The target is a TubC N-terminal docking domain-containing protein from a Gemmatimonadales bacterium.

Target sequence: MTASRAFALSDADIRLLTRCAQGHTFRPADAEEDGFERLVDRLRGLRDRGLLRLDEGRFMKAKDGRHLMAGPCDLTDAGRHALDRDRRLGPRA

Starting binder: SRSEEEERKFELFKESMRREARKVSGDEVEEFAEEMRRMARLIFDEDFEEEFEEELEEVKREVRAR

In silico complex, binder last:
């Protein structure tokens, strides 16, 4: 089922993968309504699905432990393919 | 007192700052600099402040020169 999981990407997943492809380092200003810790958890979820690599040693945390920077994150081949597939399917409206 | 671990973290922060600065226009550089300054104060002790401000000024000059 190599391609089936790529089709299950949410709009939020695609936004994160797109920023990763651009070499973006995520900061609290990038957070949606759910907050920056949720964004970091989403990045971890994409890593767990094999779509990107995380080097959490490069993440920056405030003294109280909250994240202030996450990334940059390299896309895997699977992540690049998932993003390319979405682009071919997406802009129809 | 600045441990080896804190020194390495500071070097990584400077690298991240320079990487993000590549995407910043001259019109945005002061807002970017203030954001980076706020982050640095939350992450690092005051012992890093002078060195950080020197690095930040160099980054601002580089952004403006593009």
């Amino acid at each position: 089922m190599t391609a089936s999981r790529a089709f299950a990407l949410s709009d939020a997943d695609i936004r994160l993968l797109t920023r990763c492809a651009q070499g973006h380092t995520f900061r609290p200003a990038d957070a949606e309504e759910d907050g920056f810790e949720r964004l970091v958890d989403r990045l971890r979820g994409l890593r767990d699905r094999g779509l990107l690599r995380l080097d959490e040693g490069r993440f920056m945390k405030a003294k109280d432990g909250r994240h202030l920077m996450a990334g940059p994150c390299d896309l895997t081949d699977a992540g690049r393919h998932a993003l390319d597939r979405d682009r071919r399917l997406g802009p129809r409206a | 007192s600045r441990s080896e671990e804190e020194e390495r973290k500071f070097e990584l922060f400077k690298e991240s700052m320079r990487r993000e600065a590549r995407k910043v226009s001259g019109d945005e550089v002061e807002e970017f600099a203030e954001e980076m300054r706020r982050m640095a104060r939350l992450i690092f002790d005051e012992d890093f402040e002078e060195e950080f401000e020197e690095e930040l000024e160099e980054v601002k000059r580089e952004v403006r020169a593009r």

All structures here are computed rather than measured, so read every effect on binding as a prediction.

The first variant is F32W, in the binder's second helix, where Phe32 only grazes the target's Arg27. With this change, the complex is predicted to be less stable, and the starting design remains the incumbent. Trp32 also just grazes Arg27, while the binder's Glu20 loses part of its hold on target Thr25 and its Met39 leaves Arg27. The larger ring may be disturbing its neighbors.

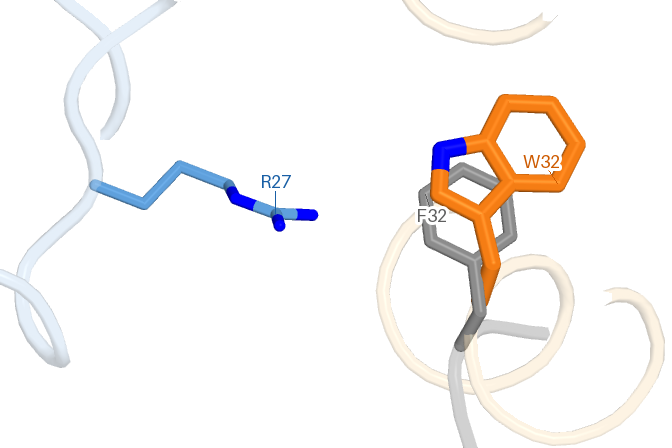
F32W beside target Arg27, with the old side chain in gray, the new one in orange and the target in blue. In every panel, a dashed line is a polar contact in that particular model; the text goes by what most predictions agree on, which may be fewer bonds.

R41I replaces a second-helix arginine that brushes the target's Lys63. With it in place, the binder is expected to bind about the same, so the incumbent stays. Ile41 is just as loosely engaged, which suggests that this position contributes little.

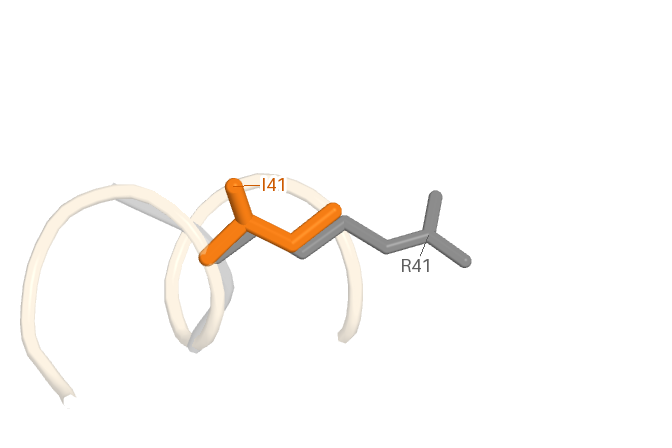
R41I, with no target residue near enough to draw.

M36F changes a second-helix methionine that rests against the target's Met69. Predicted binding strength is higher than for the incumbent, and the change is carried forward. Phe36 keeps Met69 and also reaches target Arg27, although the binder's Ser16 loses touch with Met69. A flat, rigid ring probably offers a better surface for both the methionine and the long arginine side chain.

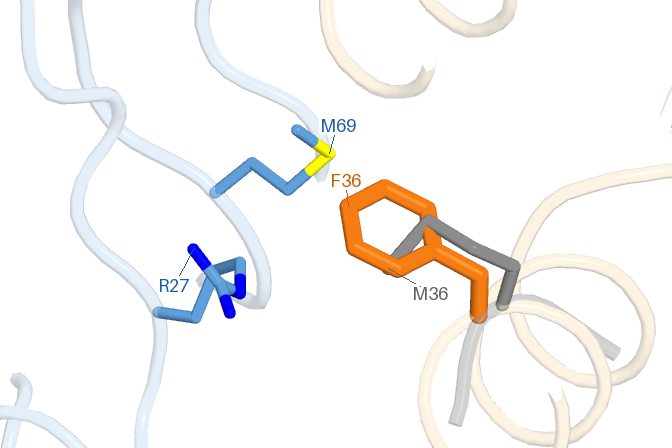
M36F with target Arg27 and Met69.

One helical turn along comes M39L. In the incumbent, Met39 lies against the target's Arg27, Leu68 and Met69. The variant is predicted to outperform the incumbent and takes its place, carrying M36F/M39L. Leu39 keeps Leu68 and Met69 but gives up Arg27, and a backbone hydrogen bond between binder Leu42 and target Lys63 disappears. The contacts alone don't explain the gain, though leucine is less flexible and may cost less to hold in place.

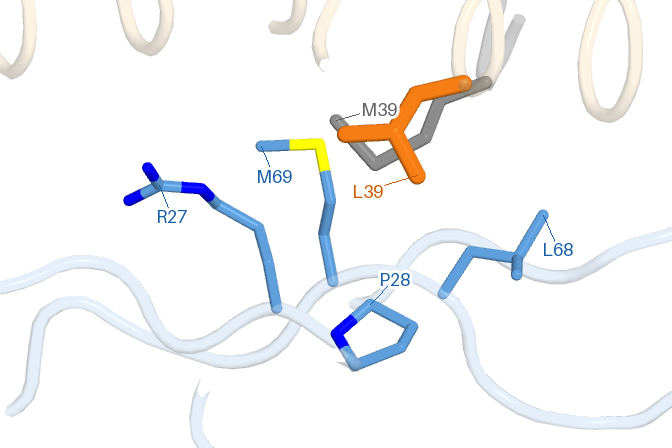
M39L among target Arg27, Pro28, Leu68 and Met69.

E6D shortens a first-helix glutamate that has no lasting contact with the target. The computed outcome is no real change in binding, and Glu6 stays. Asp6 is equally unengaged. Elsewhere, the binder's Leu12 and Lys23 pick up target Arg58 and His24, while its Phe36 loses target Met69, with no evident net effect.

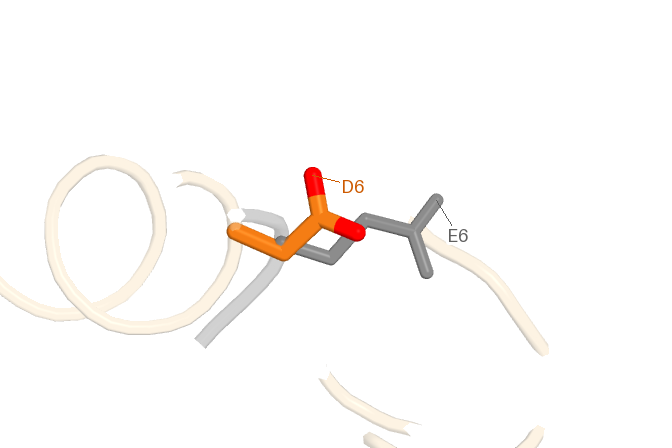
E6D, with no target residue in drawing range.

F13M swaps out a first-helix ring that sits against the target's Met60 and Met69. As modeled, this variant may well bind as tightly as the incumbent, which keeps its place. Met13 holds on to Met69 but not Met60, so a flexible hydrophobic side chain seems an adequate substitute here.

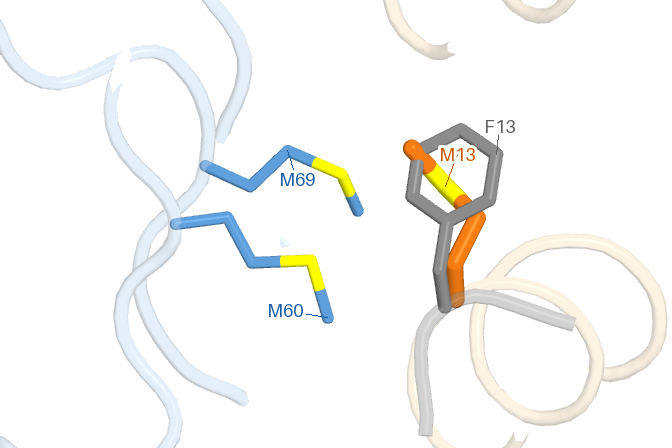
F13M with target Met60 and Met69.

E15Q takes the charge off a first-helix glutamate that forms a salt bridge with the target's Arg58. The complex is predicted to be as stable as before, and the change is not kept. Gln15 has no consistent partner, and binder Phe36 slips off target Met69. The bridge apparently adds little, as is common when water competes for surface charges.

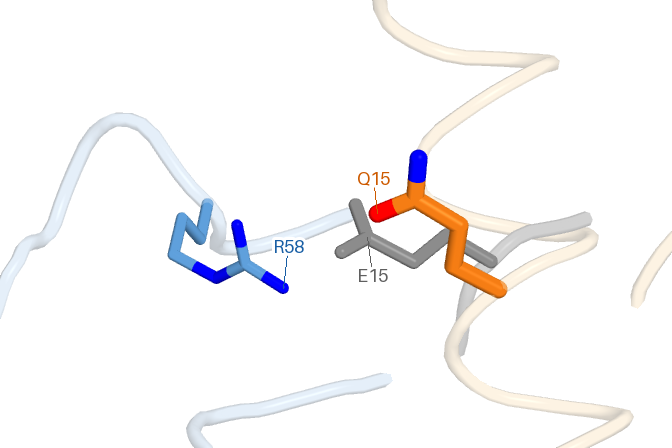
E15Q and target Arg58.

E20D shortens another first-helix glutamate. Glu20 hydrogen-bonds to the target's His24 and Thr25, including the Thr25 backbone, lies against that threonine and forms a salt bridge with target Arg27. With E20D in place, the binder is expected to bind far worse, so Glu20 stays. Asp20 retains only the salt bridge. The binder's Ser16 picks up Thr25, but its Phe36 and Leu39 both lose target Met69. Charge alone is apparently not enough: aspartate, one carbon shorter, seems unable to reach the hydrogen-bonding partners.

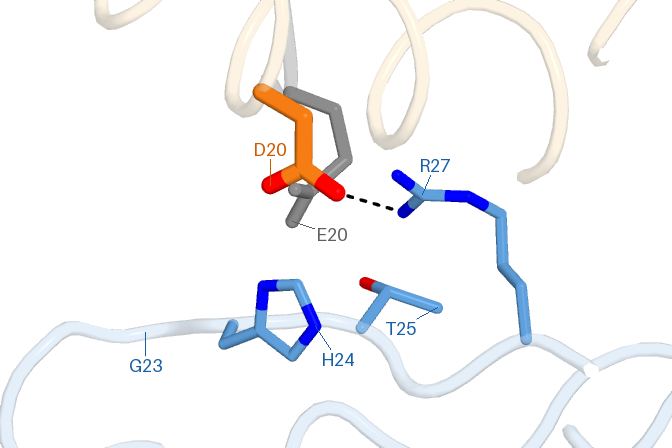
E20D with target Gly23, His24, Thr25 and Arg27.

I43V trims a second-helix isoleucine that nestles against the target's Met60 and Leu68. Computed binding strength is lower than for the incumbent, and the change is dropped. Val43 touches the same residues, and binder Leu12 gains target Arg58. With the partners unchanged, the likely explanation is that the smaller side chain fills this hydrophobic spot less completely.

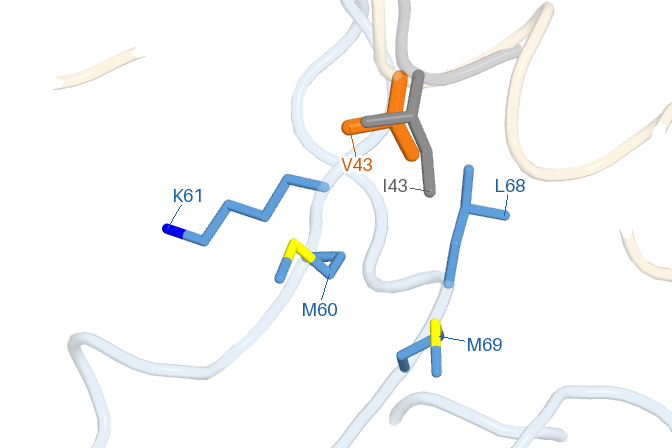
I43V among target Met60, Lys61, Leu68 and Met69.

R19E reverses the charge of a first-helix arginine that, in the incumbent, only skims the target's Gly23 and Pro72. The prediction is that the incumbent will be matched as a binder, so it stays. Glu19 makes no sustained contact, suggesting a peripheral position where either charge is acceptable.

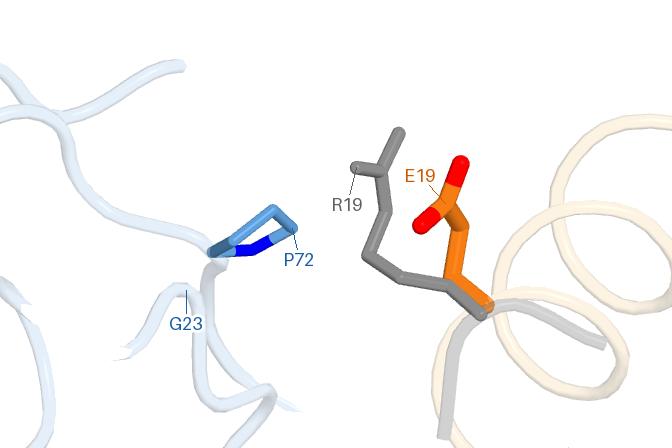
R19E near target Gly23 and Pro72.

I43Q puts a polar amide where the binder's Ile43 meets target Met60 and Leu68. The predicted outcome is a large loss of binding, and Ile43 is retained. Gln43 still reaches both residues, but binder Lys9 loses Met60 and binder Leu39 loses target Met69. Burying an amide among hydrophobic groups probably strips away its water without supplying replacement hydrogen bonds.

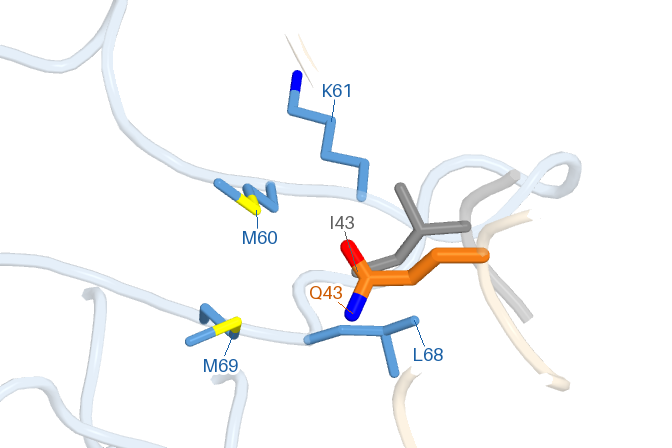
I43Q with target Met60, Lys61, Leu68 and Met69.

At the same site against target Met60 and Leu68, I43T introduces a small branched side chain with a hydroxyl. This variant is expected to bind far less tightly than the incumbent and is set aside. Thr43 makes only glancing contact with target Lys61, Lys63 and Leu68. The binder's Leu12 finds Met60 and its Leu42 regains the backbone bond to Lys63, but its Leu39 loses target Met69. Threonine is shaped much like valine, so polarity likely adds to the cost of being small.

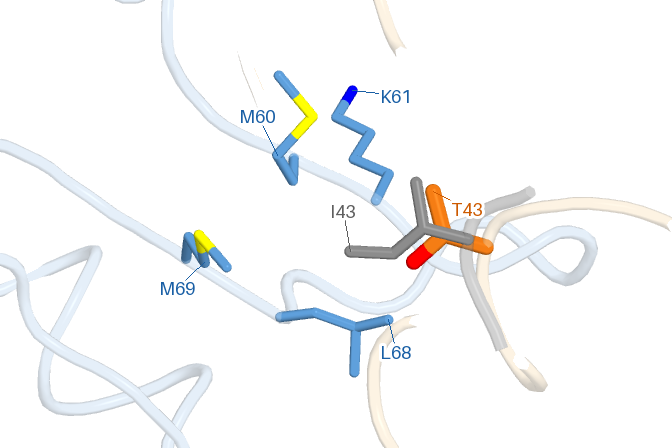
I43T beside target Met60, Lys61, Leu68 and Met69.

E35I replaces a second-helix glutamate that forms a salt bridge with the target's Arg27. If the binder acquires it, the modeled complex is far less stable, so Glu35 stays. Ile35 hardly meets Arg27, and a new contact between binder Leu12 and target Arg58 does not compensate. Unlike the bridge from binder Glu15, this one appears to matter a great deal.

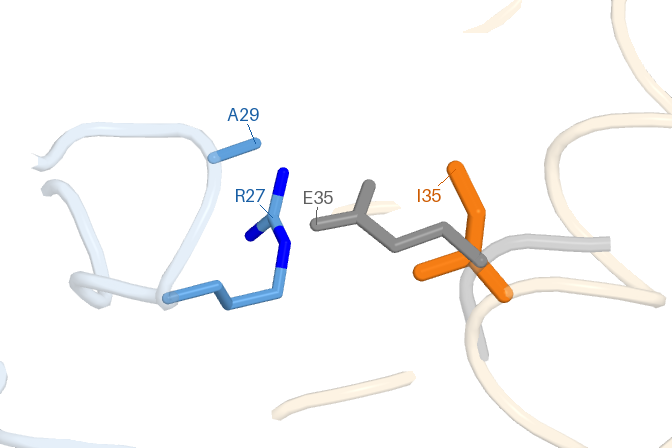
E35I with target Arg27 and Ala29.

F36W enlarges the binder ring that lies against target Arg27 and Met69. With tryptophan in place, predicted binding is about the same, and Phe36 remains. Trp36 keeps both partners, while binder Leu39 loses Met69. The site seems to accept either aromatic residue without rewarding the extra bulk.

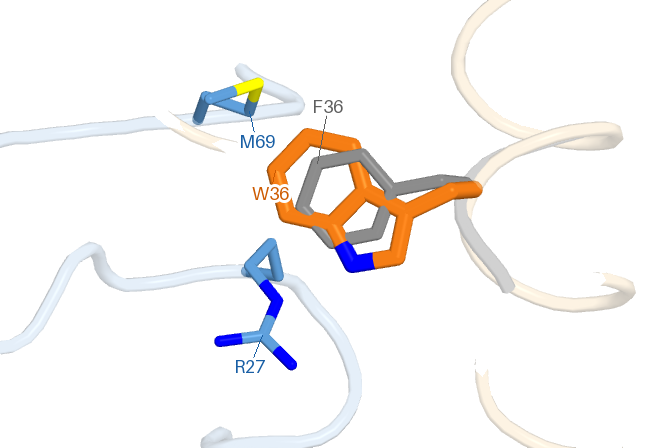
F36W with target Arg27 and Met69.

L42M changes a second-helix leucine that leans on the target's Leu68. Predicted binding strength is level with the incumbent's, so the change is not adopted. Met42 keeps Leu68, binder Lys23 gains a hydrogen bond to target His24, and binder Phe36 and Leu39 lose target Met69. Either hydrophobic side chain seems able to cover Leu68.

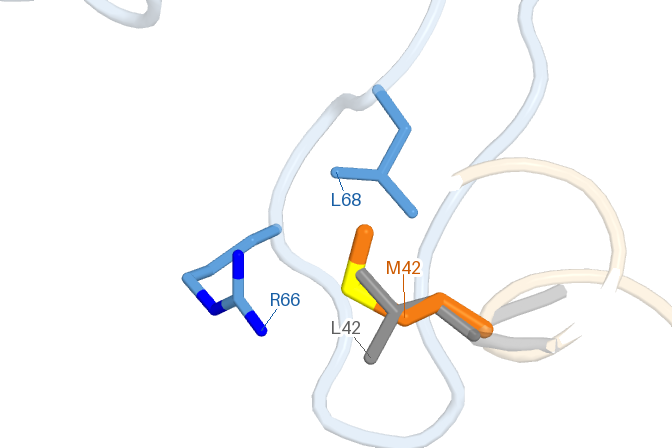
L42M near target Arg66 and Leu68.

E20M puts an uncharged side chain of similar length where the binder's Glu20 engages target His24, Thr25 and Arg27. The incumbent is predicted to remain the better binder by far. Met20 lies against His24 and Thr25, but the hydrogen bonds and salt bridge are gone. Binder Ser16 gains Thr25, while binder Phe36 loses target Met69. Together with E20D, this suggests that the position needs both reach and a carboxylate.

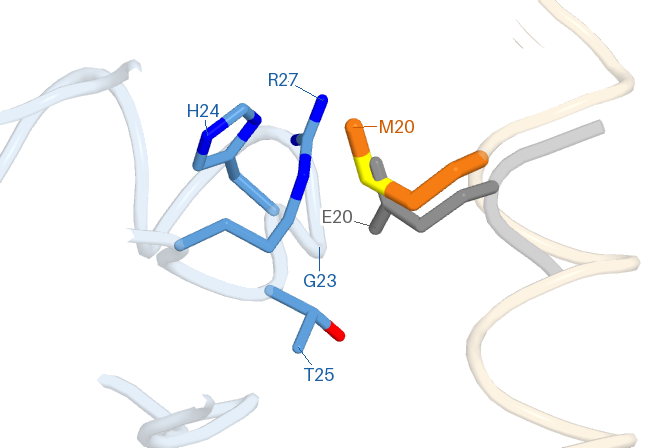
E20M with target Gly23, His24, Thr25 and Arg27.

E35D shortens the second-helix glutamate paired with the target's Arg27. The computed outcome is a large loss of binding, and the change is discarded. Asp35 still forms the salt bridge, and binder Leu12 gains target Arg58, so the contacts don't account for the loss. The shorter side chain may strain the pairing, or aspartate's weaker preference for helices may unsettle the binder.

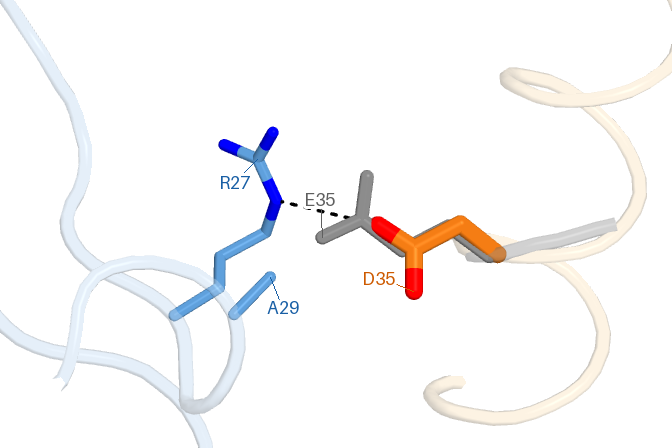
E35D beside target Arg27 and Ala29.

D45Y changes a binder loop residue that makes only light contact with the target's Lys63. As modeled, the variant may well bind as tightly as the incumbent, which stays. Tyr45 lies along Lys63 and hydrogen-bonds to its backbone, while the binder's Leu12, Ser16 and Lys23 gain target Arg58, Thr25 and His24, respectively. Why these additions bring no clear benefit is not apparent from the contacts.

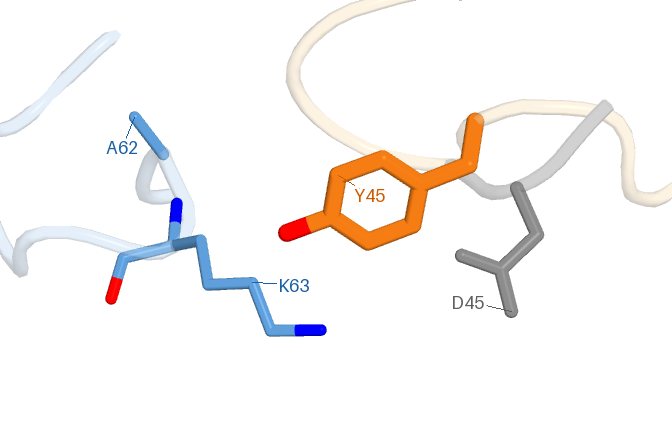
D45Y with target Ala62 and Lys63.

The best design overall carries M36F/M39L. It is predicted to bind far better than the starting design, and its interface is modeled with confidence.

Final binder: SRSEEEERKFELFKESMRREARKVSGDEVEEFAEEFRRLARLIFDEDFEEEFEEELEEVKREVRAR

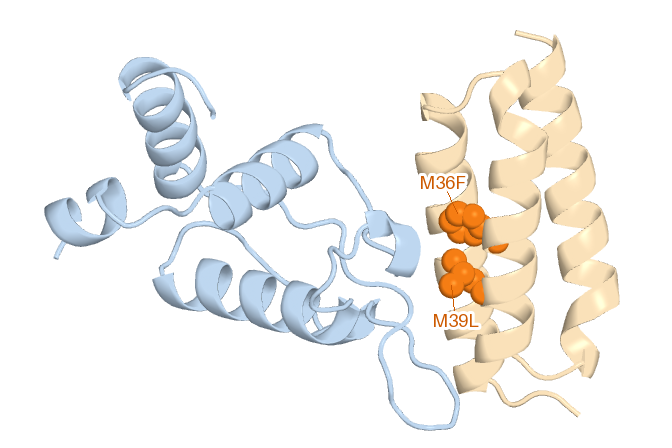
The final complex, with the target in pale blue, the binder in pale orange and the M36F/M39L side chains as orange spheres.

For this target, the predictions favor precisely placed glutamates beside a well-fitted hydrophobic surface. Binder Glu20 engages target His24, Thr25 and Arg27, and binder Glu35 pairs with the same arginine. Avoid shortening either to aspartate or trading it for a hydrophobic residue.

Against the target's Met60, Leu68 and Met69, the predictions favor an aromatic ring at binder position 36 that also reaches Arg27, leucine over methionine at 39, and isoleucine at 43. Avoid a smaller side chain at 43, and especially a polar one, as well as tryptophan at 32. Binder positions 13 and 42 extend the hydrophobic surface and tolerate methionine, while the changes tried at 6, 15, 19, 41 and 45 leave predicted binding about where it was.